A methionine at the very end of the chain marked one edge of the site on the target, a DUF4430 domain-containing protein from Enterococcus. The binder was a nanobody of 119 residues. All structures were computed, and so was every verdict on whether an edit helped, harmed or preserved binding; nothing was measured.

Target sequence: MKKKWLIAVSSLIMGGVLSACSTGNDKQMADTSQAGTTTTSEAQKLLVTIEIKEDGKQLVEKNIQVPVGTSVFDALKDSFEIKDDKGFITEIDGKSQDETAGKYWMYTVNGAEATVGAKDYVLNDKDTVVFELSSM

Starting nanobody: EVQLVESGGGLVQPGGSLRLSCAASGRTVSASMMGWFRQAPGQEREFVALIILYGDYEDYSDSAKGRFTISRDNAKNTVYLQMNSLKPEDTGVYFCAARVSLRPISTYWGQGTQVTVSS

Predicted starting complex, target first:
């Protein structure tokens, strides 16, 4: 009597079960309620690359994680020993600008030269920042 | 193509003042940094002053500090060098330079303006 494919009815149920499983995943929106909360505050780290160069030569490259809202200045300060004058970087890891040679620390983000100071540039995920010491 | 044109040079007595101007023109005048350099006969070109155009940063050579002031008029794409308390040692050709944020990033130079400090 166990040859019932009344279990053929089970096949139909399978379809419904699949939908329910999908819906169940939606109900695991326990995740949803969690996703609606502040789980993003600590999970929202940006992955940023900071490259330090002098006269076209790469000196250091670091891949770092920083919070959302981090500026170029703060990311640099967290990763390197720096000096600044009113937010303009004047030294990185003991390499100072050289006024006699006209060499200064300038930076690019994703290959584009900055149009704002480092304190005013808010990073995006996967940004590549290059600070380069070079003359005019 | 960017062009830099200096003006304001001339002959002045020691202790006098001059104001140099550098007007930038061209299709895409977008500079991150502008500055002044000088060259006396038989000497290498030396740094005088610069201004970072995206921020509040100016820098001066030791010989310029306290006597020279760099400034910018963004509406006119012009940079100025106010030179006070001029000395014979300040004599030379003064060149304007601009670091232009184009691809590739390039430095452009003006033709120079003569400054002569002599009694």
């Amino acid at each position: 009597m166990k040859k019932k494919w009344l279990i053929a009815v089970s096949s139909l149920i399978m379809g419904g079960v699949l939908s329910a499983c999908s819906t169940g995943n939606d109900k695991q929106m326990a995740d949803t309620s969690q996703a609606g909360t502040t789980t993003t505050s600590e999970a929202q780290k940006l992955l940023v690359t900071i490259e330090i160069k002098e006269d076209g030569k790469q000196l250091v490259e670091k891949n770092i994680q920083v919070p959302v809202g981090t500026s170029v200045f703060d990311a640099l300060k967290d990763s390197f020993e720096i000096k600044d004058d009113k937010g303009f970087i004047t030294e990185i890891d003991g390499k100072s600008q050289d006024e006699t040679a006209g060499k200064y620390w300038m930076y690019t983000v994703n290959g584009a030269e900055a149009t704002v100071g480092a304190k005013d540039y808010v990073l995006n995920d996967k940004d590549t920042v290059v600070f380069e010491l070079s003359s005019m | 193509e960017v062009q830099l044109v200096e003006s304001g040079g001339g002959l002045v007595q020691p202790g006098g003042s001059l104001r140099l101007s550098c007007a930038a023109s061209g299709r895409t005048v977008s500079a991150s940094m502008m500055g002044w350099f000088r060259q006396a006969p038989g000497q290498e070109r030396e740094f005088v002053a610069l201004i970072i155009l995206y921020g509040d940063y100016e820098d001066y050579s030791d010989s310029a500090k306290g006597r020279f002031t760099i400034s910018r008029d963004n509406a006119k794409n012009t940079v100025y060098l106010q030179m006070n308390s001029l000395k014979p040692e300040d004599t030379g050709v003064y060149f304007c330079a601009a670091r232009v944020s184009l691809r590739p990033i390039s430095t452009y130079w003006g033709q120079g303006t003569q400054v002569t400090v002599s009694s």

Residues are numbered sequentially along each chain, not by an antibody scheme. Every edit was made in the nanobody, and each mutant was compared with its parent, the best design up to that point.

## Mutant 1

Gly35→His + Asp59→Tyr + Thr107→Leu. Gly35 (CDR1) grazed target Met136, and Thr107 (CDR3) rested against it. Asp59 (CDR2) hydrogen-bonded to target Gln97 and Tyr104, close to the like-charged Glu99. The result was a large predicted loss, with no reliable model of the complex. Crowding near Met136 or lost hydrogen bonds could have been responsible.

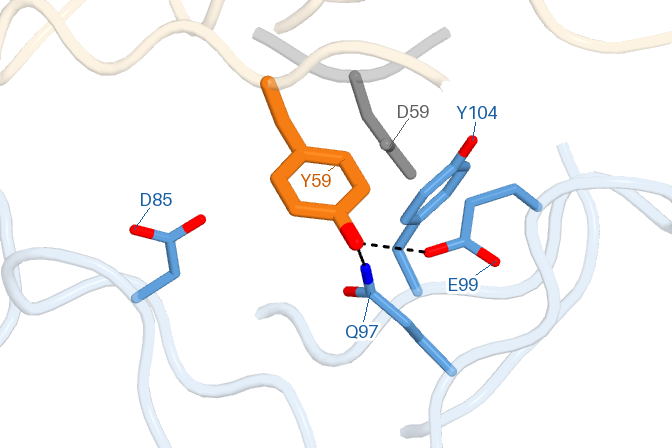
Asp59→Tyr beside target Gln97, Glu99 and Tyr104, with the old side chain gray, the new one orange and target residues blue. The close-ups each come from a single predicted structure, whose polar contacts are dashed; a bond that most other predictions lack is treated as absent in the text.

## Mutant 2

Gly55→Asp altered a CDR2 residue with no steady target contact. Predicted affinity increased, and this mutant became the parent. Asp55 only brushed target Gly87, Phe88 and Gly117, but the nanobody's Met33 and Tyr57 gained contact with target Tyr104. Replacing a flexible glycine may have settled the loop.

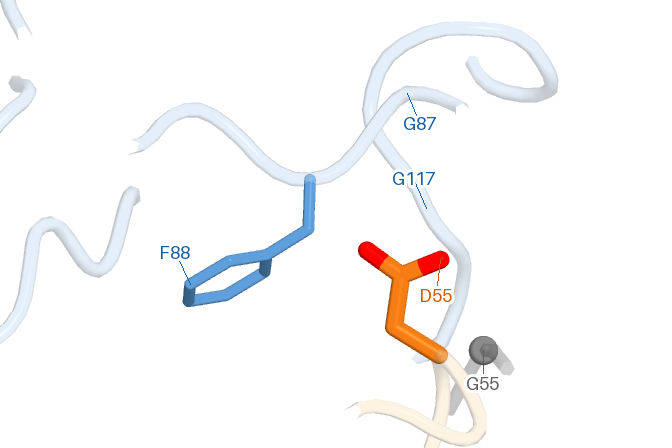
Gly55→Asp with target Gly87, Phe88 and Gly117.

## Mutant 3

Tyr54→Asn + Asp55→Tyr changed neighbors in CDR2. Tyr54 lay against target Thr115 and Val116, while Asp55 made only its glancing contacts. The pair was predicted to impair binding severely. Asn54 kept only Thr115, and Tyr55 met target Phe88, Val116 and Gly117. A ring at 55 apparently could not replace one at 54, although either edit might have done the harm.

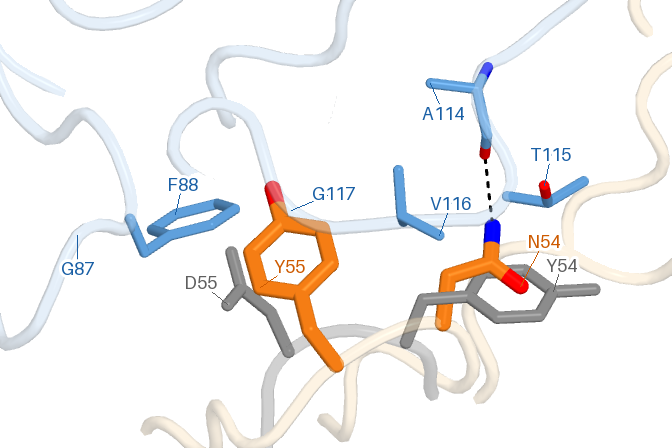
Tyr54→Asn + Asp55→Tyr with target Phe88, Thr115, Val116 and Gly117.

## Mutant 4

Ser32→Leu + Gly35→Arg + Tyr54→Asn. Ser32 (CDR1) hydrogen-bonded to target Glu113, Gly35 bordered Met136, and Tyr54 covered Thr115 and Val116. Predicted affinity fell sharply, and the binding pose became uncertain. Leucine has no hydroxyl to offer a carboxylate and arginine needs far more room than glycine, but the three effects could not be separated.

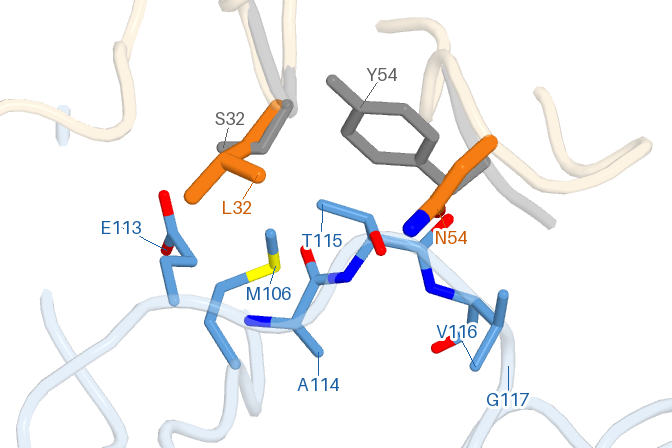
Tyr54→Asn and Ser32→Leu, laid onto the parent's pose, with target Glu113, Thr115 and Val116.

## Mutant 5

Ser101→Asn replaced a CDR3 hydrogen-bond partner of target Glu113. The edit was predicted to be tolerated, with no clear gain, so the parent stayed. Asn101 still touched Glu113 without the bond, and the nanobody's Met33 left target Tyr104. That hydrogen bond therefore seemed dispensable.

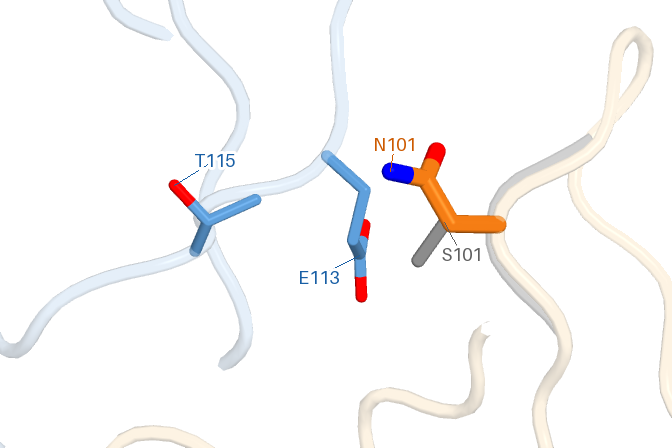
Ser101→Asn with target Glu113 and Thr115, the parent laid onto the new pose.

## Mutant 6

Ser32→His + Gly35→His + Asp55→Lys. Ser32 bonded to target Glu113, Gly35 skimmed Met136, and Asp55 skimmed Gly87, Phe88 and Gly117. Together the edits were predicted to be highly damaging, and no dependable pose emerged. Two rings in place of small CDR1 residues may have been too bulky, though the charge reversal at 55 could also have contributed.

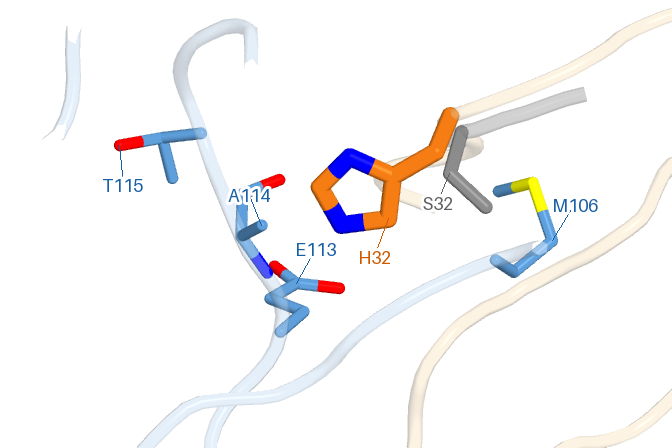
Ser32→His with target Met106, Glu113, Ala114 and Thr115.

## Mutant 7

Tyr54→Lys + Ala97→Tyr. Tyr54 rested on target Thr115 and Val116, and Ala97 (CDR3) just reached Met136. Predicted affinity decreased. Yet Lys54 extended along target Tyr107, Ala114, Thr115 and Val116, and Tyr97 pressed against Met136. These wider contacts did not explain the loss.

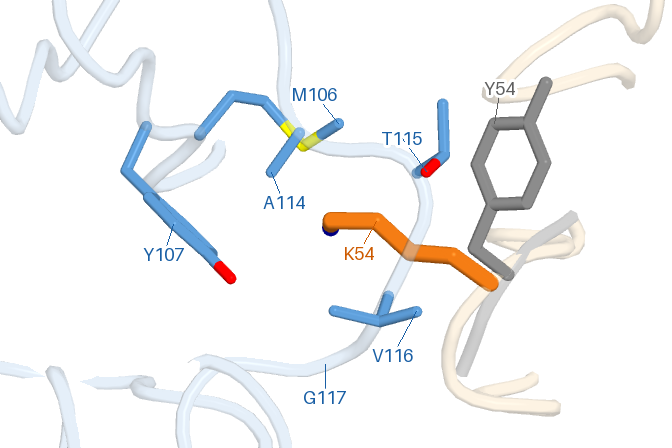
Tyr54→Lys with target Tyr107, Ala114, Thr115 and Val116.

## Mutant 8

Gly35→Asp + Arg99→Pro. Gly35 lay at the fringe of target Met136, while Arg99 (CDR3) touched Met106 and formed a salt bridge with Glu113. A large predicted loss followed, leaving no trustworthy pose. Proline cannot make that salt bridge and constrains the backbone, while aspartate probably brought a charge into a cramped space.

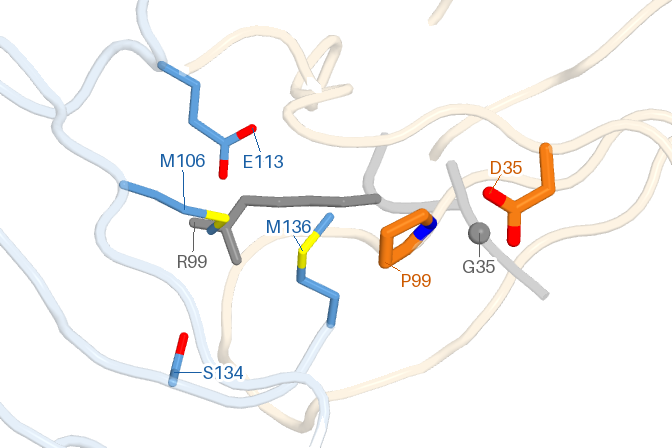
Arg99→Pro + Gly35→Asp with target Met106, Glu113, Ser134 and Met136.

## Mutant 9

Met33→Ala + Val100→Thr + Ile105→Pro. Met33 (CDR1) contacted target Tyr104, Met106 and Met136. In CDR3, Val100 had no steady partner and Ile105 leaned on target Glu113. The combination was predicted to improve binding and became the parent.

Ala33 retained both methionines, Thr100 grazed Glu113, and Pro105 made no firm contact. Framework Phe47 gained target Gly102 and Tyr104, and Tyr54 hydrogen-bonded to the backbone of target Tyr107, while Arg99 gave up its salt bridge. A smaller residue at 33 may have allowed closer seating, but no edit could be credited alone.

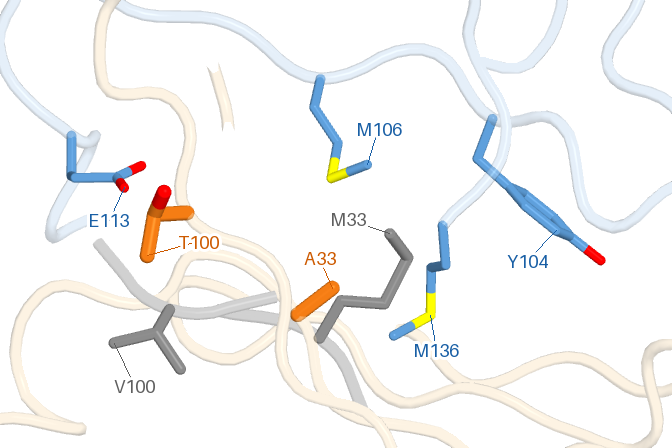
Met33→Ala and Val100→Thr with target Tyr104, Met106, Glu113 and Met136.

## Mutant 10

Ser32→Tyr + Met34→Leu + Arg99→Ile. Ser32 touched target Glu113, and Met34 (CDR1) brushed Met136. Arg99 now lay on Met136 and hydrogen-bonded to target Ser134 and the Ser135 backbone. The edits were predicted to impair binding. Tyr32 kept Glu113 and Ile99 kept Met136, but Leu34 lost touch and the pose shifted, drawing framework Phe37 and Phe47 off target Met136, Gly102 and Tyr104. Losing arginine's hydrogen bonds was one plausible cause.

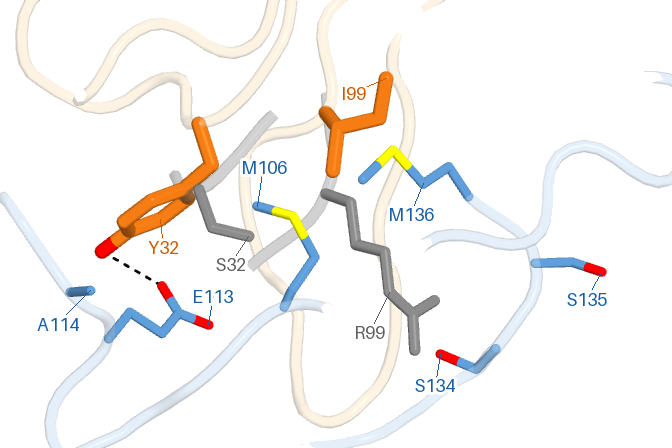
Arg99→Ile and Ser32→Tyr with target Glu113, Ser134, Ser135 and Met136.

## Mutant 11

Ala31→Pro + Tyr57→Asn + Arg103→Pro. Ala31 (CDR1) grazed target Glu113, and Arg103 (CDR3) had no steady contact. Tyr57 (CDR2) lay against target Asp85, Phe88 and Tyr104 and hydrogen-bonded to Gln97. Predicted affinity dropped steeply, and the complex could not be modelled with confidence. Asparagine was probably too small to replace the ring, and either proline might have distorted its loop.

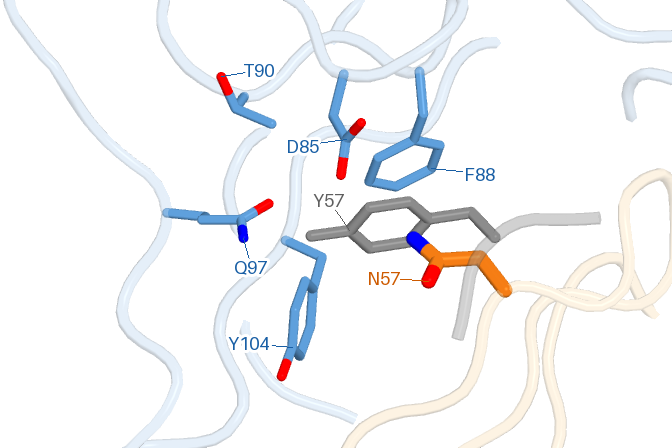
Tyr57→Asn with target Asp85, Phe88, Gln97 and Tyr104.

## Mutant 12

Arg99→Trp replaced the side chain that bonded to target Ser134 and Ser135 and lay on Met136. This single edit was predicted to be very damaging. Trp99 contacted target Met106 and Met136 but made neither hydrogen bond. Ala33 lost Met136, and Phe47 again lost Gly102 and Tyr104. As with isoleucine, nonpolar contact seemed a poor substitute for a flexible chain with a polar tip.

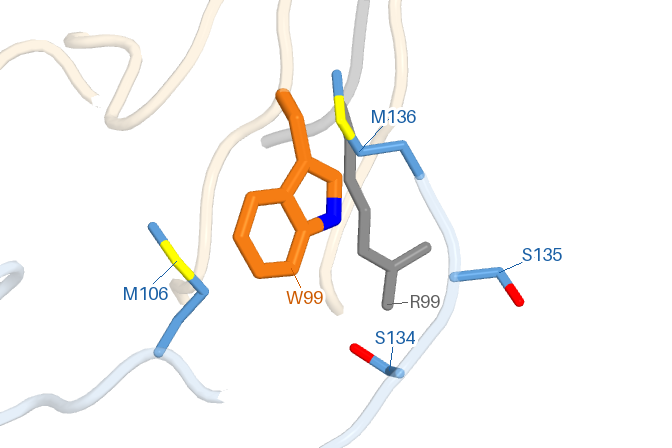
Arg99→Trp with target Met106, Ser134, Ser135 and Met136.

## Mutant 13

Ser30→Asn + Leu102→Arg. Ser30 (CDR1) skimmed target Glu113, and Leu102 (CDR3) had no lasting contact. The pair was predicted to be advantageous and was carried forward. Arg102 formed a salt bridge and a backbone hydrogen bond with Glu113, Asn30 remained peripheral, and Asp55 settled against target Phe88. The new charge pair was the likeliest reason, although it was not tested alone.

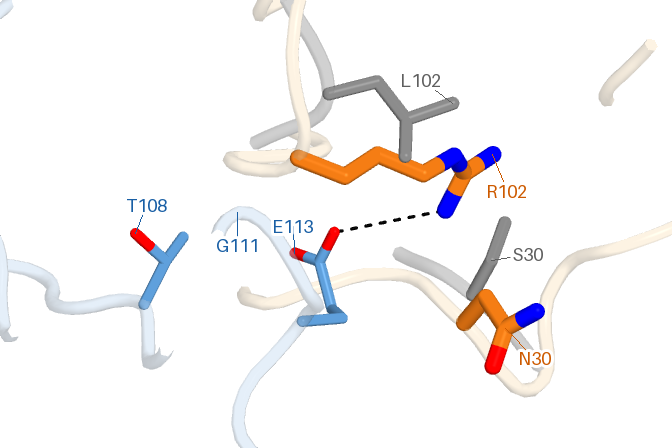
Leu102→Arg + Ser30→Asn with target Thr108, Gly111 and Glu113.

## Mutant 14

Ala31→Glu + Tyr54→Thr + Arg102→Thr. Ala31 grazed target Glu113, and Arg102 paired with it. Tyr54 spanned target Tyr107 and Ala114 to Val116, bonding to the backbones of Tyr107 and Gly117. The outcome was a predicted loss. Glu31 made no steady contact, Thr54 kept only Thr115 and Val116, and Thr102 held Glu113 through the backbone alone. Arg99 regained its salt bridge, but this apparently could not offset those losses or Ala33's departure from both target methionines.

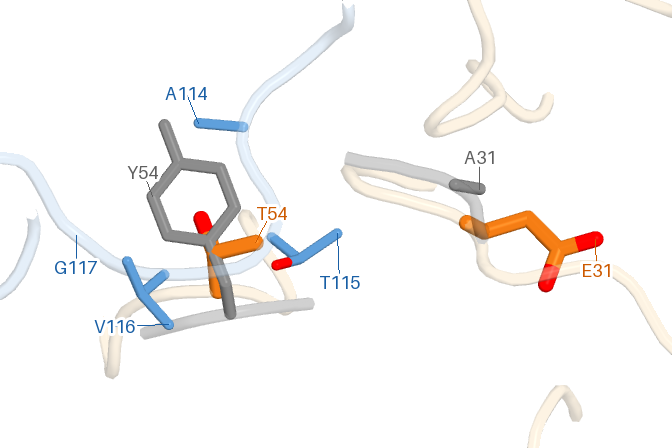
Tyr54→Thr and Ala31→Glu with target Ala114, Thr115, Val116 and Gly117, the parent laid onto the new pose.

## Mutant 15

Gly35→Asp changed only the glycine bordering target Met136. Predicted affinity decreased greatly, and no credible pose remained. One edit at this position was thus sufficient. Since mutants carrying histidine or arginine here had fared similarly, lack of space was a more economical explanation than charge.

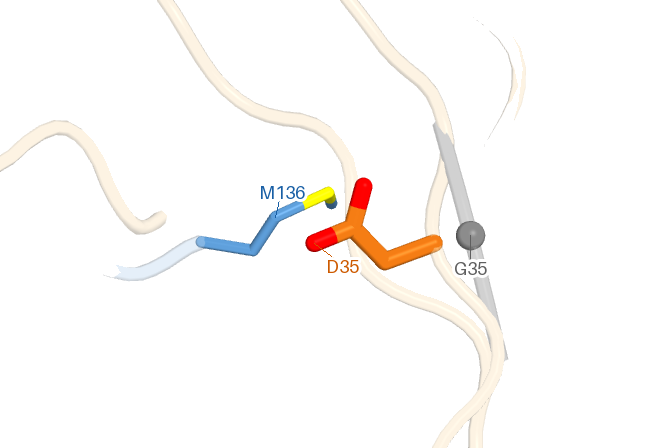
Gly35→Asp, laid onto the parent's pose, with target Met136.

## Mutant 16

Tyr54→Thr + Thr100→Lys + Pro105→Ala. Tyr54 held target Tyr107 and Ala114 to Gly117, while Thr100 and Pro105 brushed Glu113 and Glu132, respectively. The edits were predicted to impair binding greatly. Thr54 again reached only Thr115 and Val116, Lys100 formed no salt bridge, and Ala105 lost contact. Ser32 and Ser101 also lost backbone hydrogen bonds to target Glu113. Removing the ring and loosening CDR3 may both have mattered.

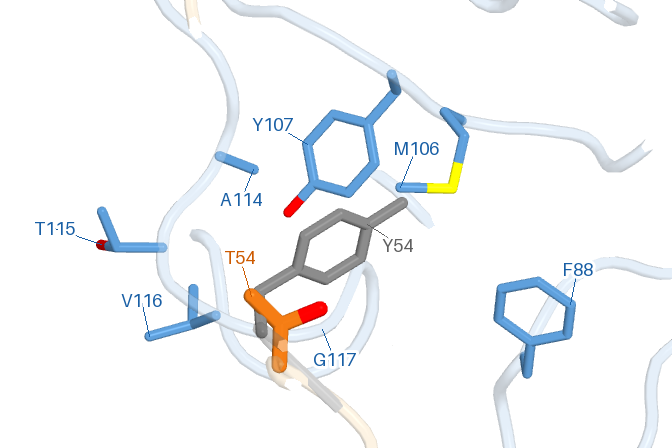
Tyr54→Thr with target Tyr107, Ala114, Thr115, Val116 and Gly117.

## Mutant 17

Tyr57→Lys + Arg102→Lys + Pro105→Leu. Tyr57 engaged target Asp85, Phe88, Gln97 and Tyr104, Arg102 paired with Glu113, and Pro105 grazed Glu132. The predicted loss was large. Lys57 gained a salt bridge with Asp85 but abandoned Gln97 and Tyr104. Lys102 touched Glu113 without a salt bridge, Leu105 stayed marginal, and Ser32 lost its bonds to Glu113. One new charge pair apparently could not repay so much.

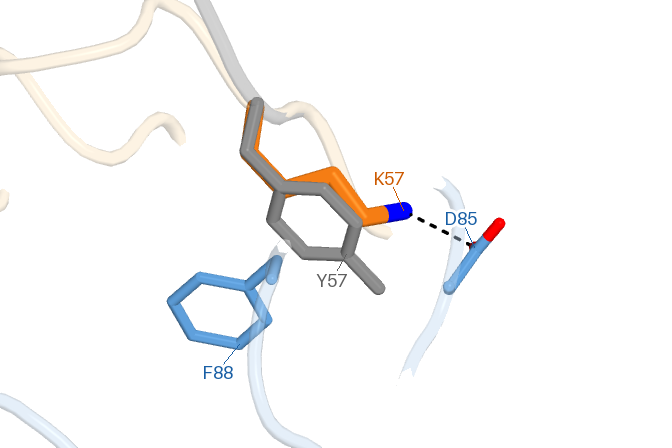
Tyr57→Lys with target Asp85 and Phe88, the parent laid onto the new pose.

## What the target wanted

Mutant 13 was the best design, with a confidently modelled interface and a large predicted gain over the start. It carried Ser30→Asn + Met33→Ala + Gly55→Asp + Val100→Thr + Leu102→Arg + Ile105→Pro.

Final nanobody: EVQLVESGGGLVQPGGSLRLSCAASGRTVNASAMGWFRQAPGQEREFVALIILYDDYEDYSDSAKGRFTISRDNAKNTVYLQMNSLKPEDTGVYFCAARTSRRPPSTYWGQGTQVTVSS

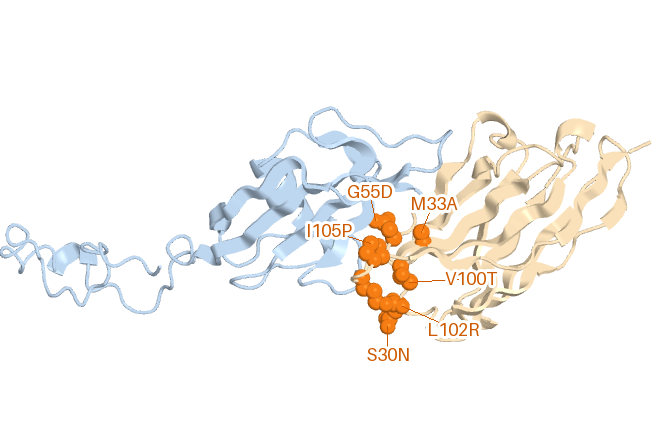
The final complex, with the target pale blue, the nanobody pale orange and side chains that differ from the start shown as orange spheres.

Around target Met106 and Met136, the predictions favored small nanobody residues, Ala33 and especially Gly35, together with Arg99, which could lie along both methionines and still hydrogen-bond to target Ser134. The nanobody's Phe37, Leu50 and Thr107 completed the surroundings of Met136.

In CDR2 they favored tyrosines, whose rings pack while their hydroxyls form hydrogen bonds: Tyr54 against target Tyr107 and Ala114 to Gly117, and Tyr57 against target Phe88, Gln97 and Tyr104. Aspartate was preferred to glycine at 55. Target Glu113 was best served by hydrogen-bond donors and a positive charge, supplied by Ser32, the backbone at 101 and Arg102.

The predictions argued most directly against a side chain at 35 and a bulky ring at 99. On the weaker evidence of combined edits, they also disfavored enlarging Ser32 or replacing Tyr54, Tyr57 or Arg102, even when the substitute made new contacts.